# A nanobody against the helices of dynein light chain

A glutamate on a helix of dynein light chain sits at the centre of this site, hydrogen bonded to the starting nanobody's CDR2 loop and surrounded by lysines and hydrophobic side chains. Every structure and binding effect described here is a computational prediction, not a measurement.

Target sequence: MSMQPVLKASDISPELKNDIFAISLKAVQEFSLEREIAGVVKKELDVKHGSTWHVIVGRSFGSYVTHEKGHFMYYYIGQLAFLVFKTA

Starting nanobody: EVQLAESGGGLVEPGGSLRLSCAASGRTSGIVRMGWGRQAPGKQRELVATITLLGFTKYVDSVKGRFTISRDNAKNTVYLQMNSLKPEDTAVYYCNALQSIGDTEGEDSWGQGTQVTVSS

The predicted pose of the binder on its target:
């Protein structure tokens, strides 16, 4: 059963949001380990949208980050939380 | 390092088709994108088709709808299916692999090239 992403917090354009969701959904279909999912999402974003992206994937974590304007998303796919943001 | 071995080039009539193959070997774990570039006489090399780890593709406008890139991740191999070939597609076609681009600019690896000639 595929899970629709649930957006929790963001500073992002609609186009970039859609790209991040599409990449993340494909990643969870291909990989099961959180580190592998985070790795491939980061790599795909660096290729498509330029460096430098950072991705954290897990079930429970706190975070406090600084990000480039318009380049921050926090969302869930199923029980996995995704923190995705870009720095210069 | 990454080694790239191309095959499938040749001479074909306008409207014809060719399929290029490129096998990557060596240190392949860092590859984040593979693709095909081409260089016609007197022109700069241009990337014409790329495919990412997750299979997202990108094409230049001049080949959209005619060329299809695909990847076999188990074999570290990419293919370029070229249909409806035109004389303007005549070039040396080079396989390309981009290794990780994290905080440092990644460096492209290129194969030796395979000639594609579209002529009546």
């Amino acid at each position: 059963m595929s899970m629709q992403p649930v957006l929790k917090a963001s500073d992002i354009s609609p186009e970039l949001k859609n790209d991040i969701f599409a990449i993340s959904l494909k990643a969870v279909q291909e990989f099961s380990l959180e580190r592998e999912i985070a790795g491939v999402v980061k790599k795909e974003l660096d290729v498509k949208h330029g460096s430098t992206w950072h991705v954290i994937v897990g079930r429970s974590f706190g975070s406090y980050v600084t990000h480039e304007k318009g380049h921050f998303m926090y969302y869930y796919i199923g029980q996995l939380a995704f923190l995705v943001f870009k720095t210069a | 390092e990454v080694q790239l071995a191309e095959s499938g080039g040749g001479l074909v009539e306008p409207g014809g088709s060719l399929r290029l193959s490129c096998a990557a070997s060596g240190r392949t774990s860092g590859i984040v994108r593979m693709g095909w570039g081409r260089q016609a006489p007197g022109k700069q090399r241009e990337l014409v088709a790329t495919i990412t780890l997750l299979g997202f593709t990108k094409y230049v406008d001049s080949v959209k709808g005619r060329f299809t890139i695909s990847r076999d991740n188990a074999k570290n191999t990419v293919y370029l299916q070229m249909n409806s070939l035109k004389p303007e597609d005549t070039a040396v076609y080079y396989c390309n692999a981009l290794q990780s681009i994290g905080d440092t600019e990644g460096e492209d690896s290129w194969g030796q090239g395979t000639q594609v000639t579209v002529s009546s």

Numbering runs sequentially along each chain, without an antibody scheme. That glutamate is the target's E44, and it bonds to the binder's T52 and to the backbone of L53 and L54. Each mutant of the nanobody is compared with its parent, the best design so far.

## CDR1 and CDR2 on the helices

V32Y, in CDR1, scores far below the parent. The valine rests against the target's K43 and V47, whereas the mutant cannot be placed reliably. A tyrosine ring may be too bulky there.

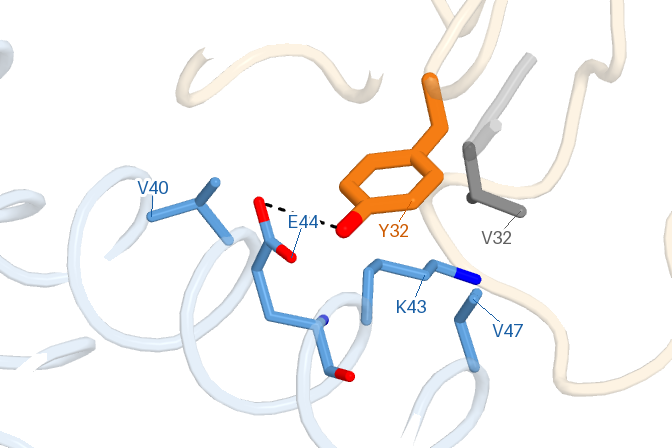
V32Y, with the old side chain gray, the new one orange, and target residues including K43 and V47 blue. In every panel, a dashed line is a polar contact in that particular model; some don't hold up in repeat predictions, and the text doesn't count them.

V32T+R33V+T52S+L53H ranks far worse, and its pose is uncertain. In the parent, V32 and R33 touch the target's V47, T52 bonds to its E44, and L53 covers its V40. Lost hydrophobic contact is a plausible cause, though no single mutation can be blamed.

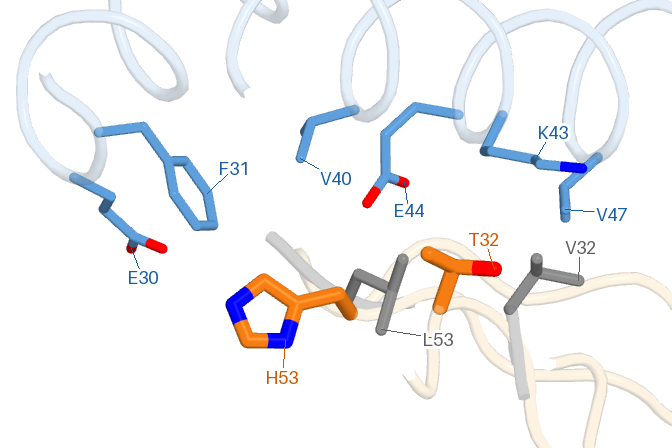
L53H and V32T beside target V40, K43, E44 and V47.

L54W, in CDR2, is a much poorer predicted binder. The leucine nestles between two helices, among the target's K26, A27, E30, V40 and E44. Tryptophan yields no dependable pose, probably because it overfills that hollow.

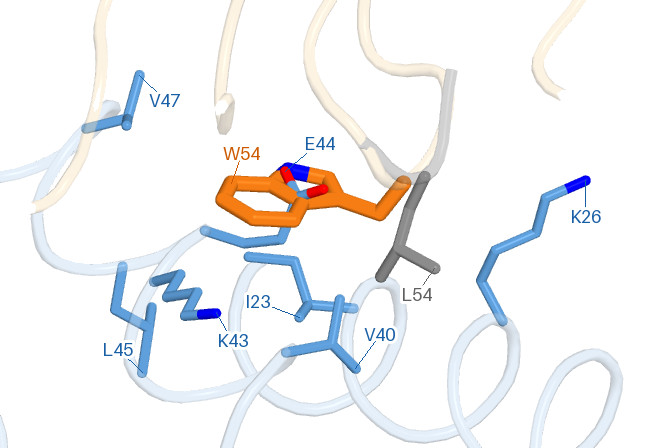
L54W overlaid on the parent's pose, near target I23, K26, V40 and E44.

## CDR3 and the aromatic edge of CDR2

I101D, in CDR3, ranks better and is carried forward. Neither side chain makes lasting contact with the target, so the contacts do not explain the gain.

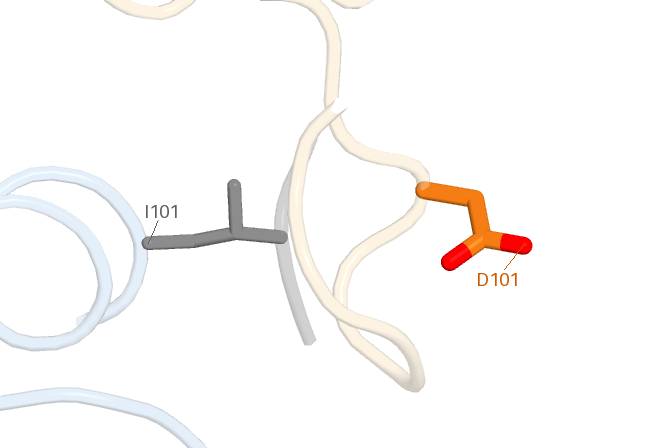
I101D with the binders superimposed and no target residue close enough to draw.

For F56W, in CDR2, the predicted effect is strongly negative. Phenylalanine lies against the target's I23 and K26, a sensible place for a nonpolar ring, since lysine has a long hydrocarbon stem. The mutant has no reliable placement, which suggests that the larger indole fits badly.

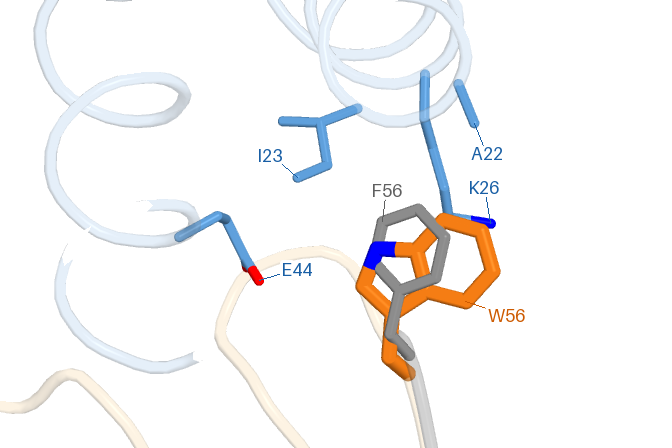
F56W beside target A22, I23, K26 and E44.

G102F, in CDR3, scores far below the parent. The glycine backbone hydrogen bonds to the target's K42, while phenylalanine keeps no stable contact. A bulky residue may disfavor the loop shape that allows the bond.

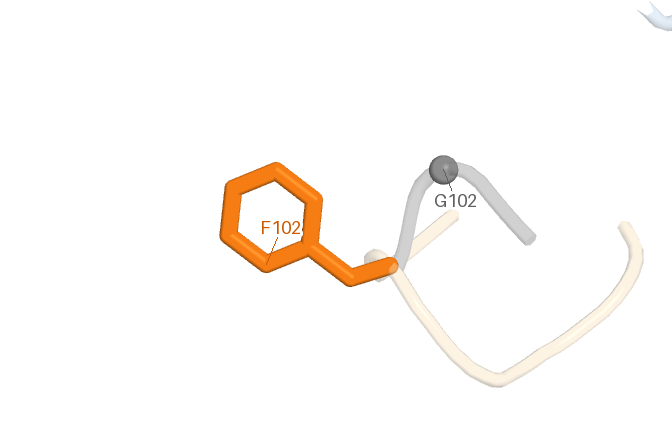
G102F with the binders superimposed and no target residue in range.

G106Y is a better predicted binder and joins I101D in the parent. Where glycine made no persistent contact, this CDR3 tyrosine leans on the target's D46 and hydrogen bonds to it. A ring bearing a hydroxyl suits an exposed carboxylate, and the added foothold probably accounts for the gain.

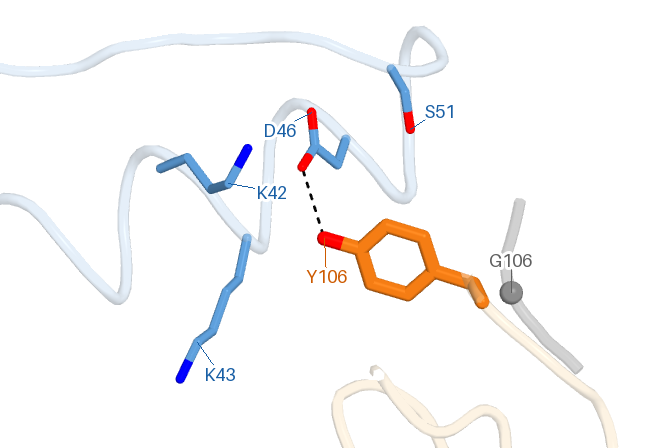
G106Y among target K42, K43, D46 and S51.

## The flanks of the central hollow

V32Q+T52A+F56H+L98I, spanning all three loops, ranks far worse. The nanobody shifts to another pose: Q32 bonds to the target's E34 and H56 to its Q29 backbone, while A52 and I98 touch its S32 and L33, respectively. These contacts appear to be a poor exchange for the old ones around target I23, E44 and V47.

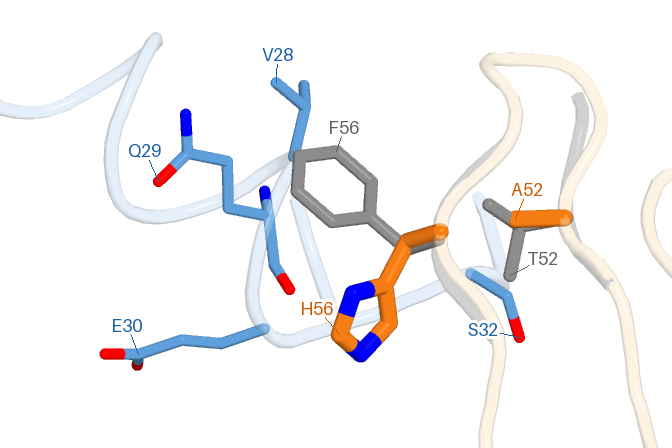
F56H and T52A near target V28, Q29, E30 and S32, with the parent overlaid on the mutant's pose.

F56L has a large negative predicted effect. Leucine still touches the target's K26 but loses I23, so hydrophobicity alone seems insufficient without the ring's reach.

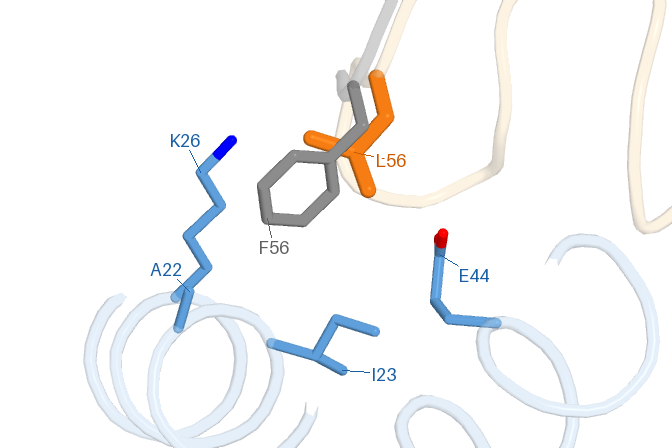
F56L next to target A22, I23, K26 and E44.

G30S, in CDR1, scores about level with the parent and is not kept. Neither residue engages the target consistently, which fits a neutral result.

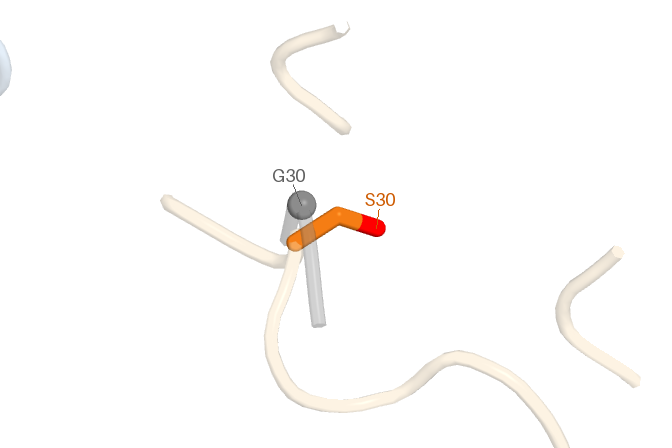
G30S, with no target residue near enough to show.

T57I+Q99L+G102S+T104D scores above the parent, and all four mutations are carried forward. In CDR3, position 104 moves from the target's own T52 to its K42, where a negative charge should be welcome, although only packing is seen. The binder's framework K75 also gains a salt bridge to target E30. Positions 57, 99 and 102 have no stable contact before or after, the earlier G102 bond being already absent in this parent. The credit cannot be assigned to any one mutation.

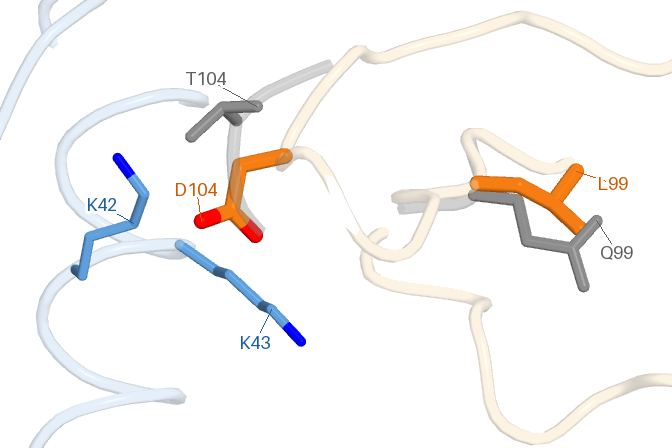
T104D and Q99L with target K42 and K43, the binders superimposed.

With R33Y, in CDR1, the design ranks far worse. Arginine only grazes the target's V47, and tyrosine presses against it, but the binder's V32 loses its own contact there. The L53 backbone bond to target E44 and the K75 salt bridge also go, as if the ring levers the nanobody out of position.

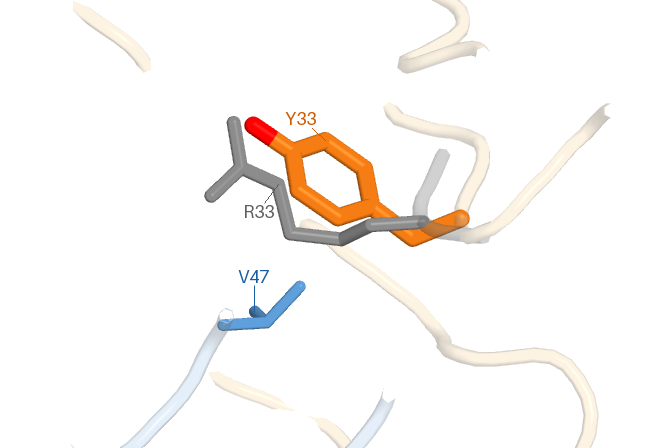
R33Y beside target V47.

## The CDR2 core and the CDR3 rim

T52L+L54H+S100L+Y106Q is a far poorer predicted binder, with no trustworthy pose. It replaces the binder's T52 and Y106, which bond to target E44 and D46, and puts a polar ring where L54 fills the hollow. S100 merely brushes target K43, but the four effects cannot be separated.

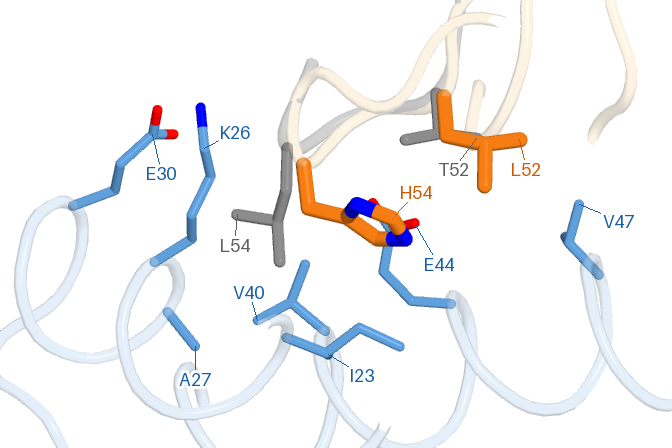
L54H and T52L overlaid on the parent's pose, near target A27, V40, E44 and V47.

Y106V scores far below the parent. Valine loses both the packing and the hydrogen bond at the target's D46, presumably being too short and lacking a hydroxyl. A new contact between binder L53 and target K43 does not make up the difference.

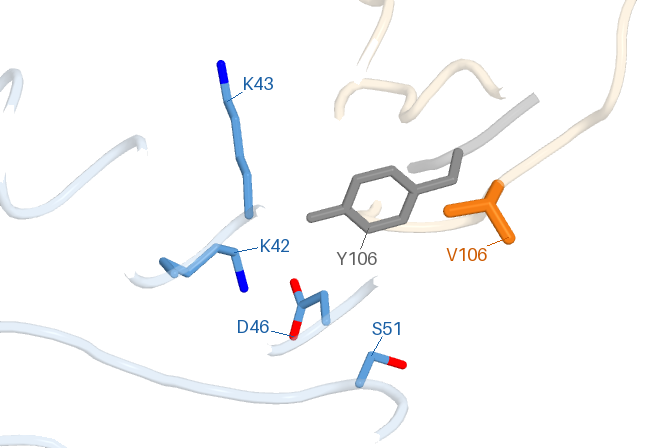
Y106V near target K42, K43, D46 and S51.

The predicted effect of L54F is strongly negative. Phenylalanine keeps the backbone bond to target E44 and most of leucine's neighbours, which now include I23, but loses E30. The surrounding loop also resettles: T52 shifts its packing from target E44 to V47, L53 leaves target V40, and F56 trades target K26 for K48. The ring seems to fit only at the expense of the rest of CDR2.

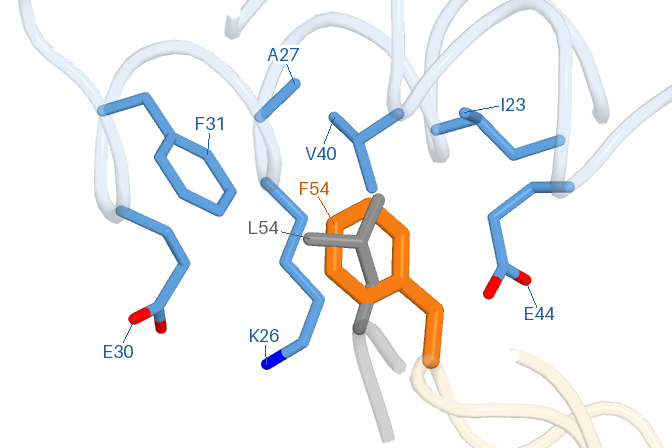
L54F among target I23, K26, A27, E30, V40 and E44.

Y106D ranks far worse. The tyrosine's hold on target D46 gives way to an uncertain pose. Repulsion between two carboxylates may contribute, but the valine result suggests that losing tyrosine is costly in itself.

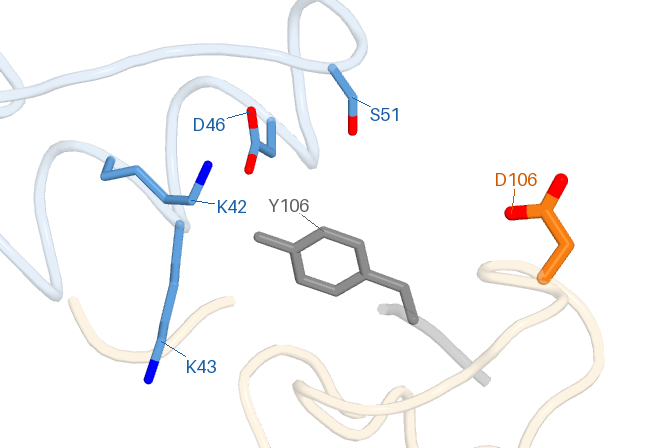
Y106D overlaid on the parent's pose, by target K42, K43, D46 and S51.

V32Q+L54G+L98M+Y106G scores far below the parent and cannot be positioned with confidence. The glycines strip away the side chains that fill the hollow and meet target D46, while V32 and, marginally, L98 had touched target V47. Several losses probably add up.

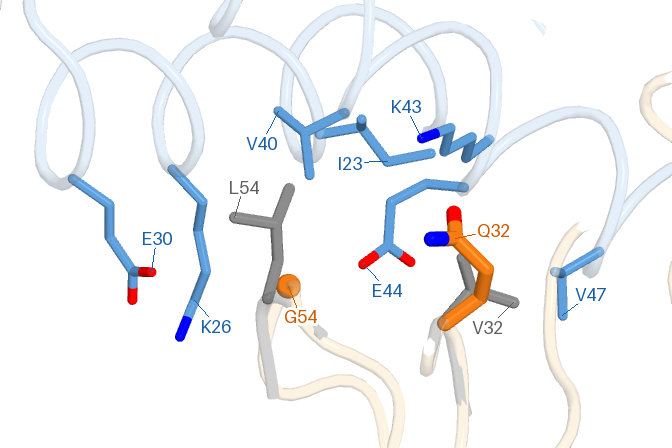
L54G and V32Q overlaid on the parent's pose, near target I23, V40, K43, E44 and V47.

R33Y+L53M+L54T+Y106N is a much poorer predicted binder, again without a dependable pose. It alters both leucines over target V40 and shortens the residue facing target D46. R33Y was damaging alone, so the share of the others is unknown.

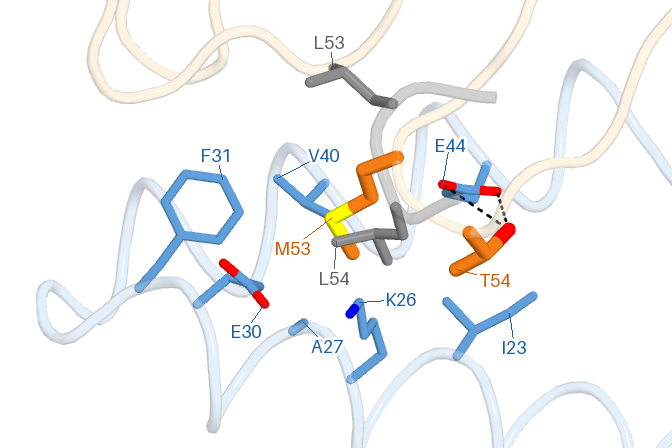
L54T and L53M near target A27, E30, F31, V40 and E44.

F56Y ranks worse, though less severely than the tryptophan and leucine mutants at this position. The ring stays on the target's I23 and K26, but the binder's T52 loses its packing against target E44. The added hydroxyl may nudge the loop.

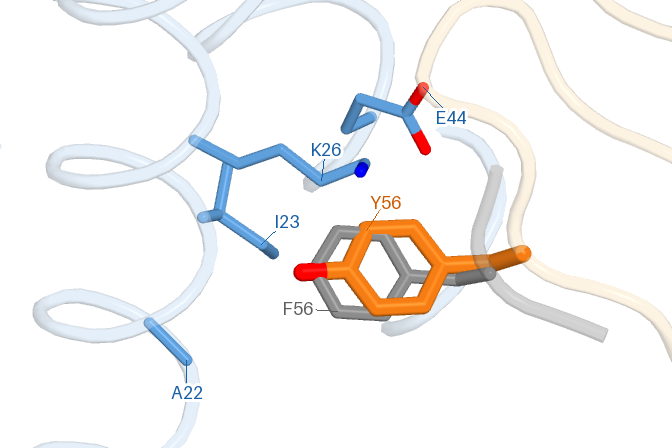
F56Y alongside target A22, I23, K26 and E44.

## The interface as a whole

The best design is I101D+G106Y+T57I+Q99L+G102S+T104D. It ranks far better than the starting nanobody, and its interface is predicted with confidence.

Final sequence: EVQLAESGGGLVEPGGSLRLSCAASGRTSGIVRMGWGRQAPGKQRELVATITLLGFIKYVDSVKGRFTISRDNAKNTVYLQMNSLKPEDTAVYYCNALLSDSDDEYEDSWGQGTQVTVSS

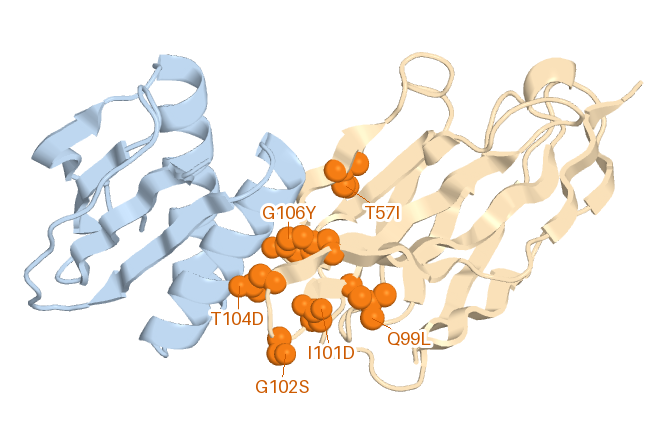
The final complex, with the target pale blue, the binder pale orange, and side chains that differ from the start as orange spheres.

The predictions favor a closely fitted CDR2 around the target's E44, with hydrogen bonds from the binder's T52 and from the backbone of L53 and L54. Of the residues tried, leucine best suits position 54, between the helices, and phenylalanine best suits position 56, over target I23 and K26. In CDR1, a compact valine at 32 covers target K43 and V47.

Around that core, they favor tyrosine at 106 to pack against and bond with target D46. The best design also sets D104 against target K42 and K75 against target E30, though neither contact is tested alone, and it benefits from D101 without a clear contact. The predictions argue against aromatic bulk at binder positions 32, 33, 54 and 102, against a larger, smaller or more polar residue at 56, and against shortening 106.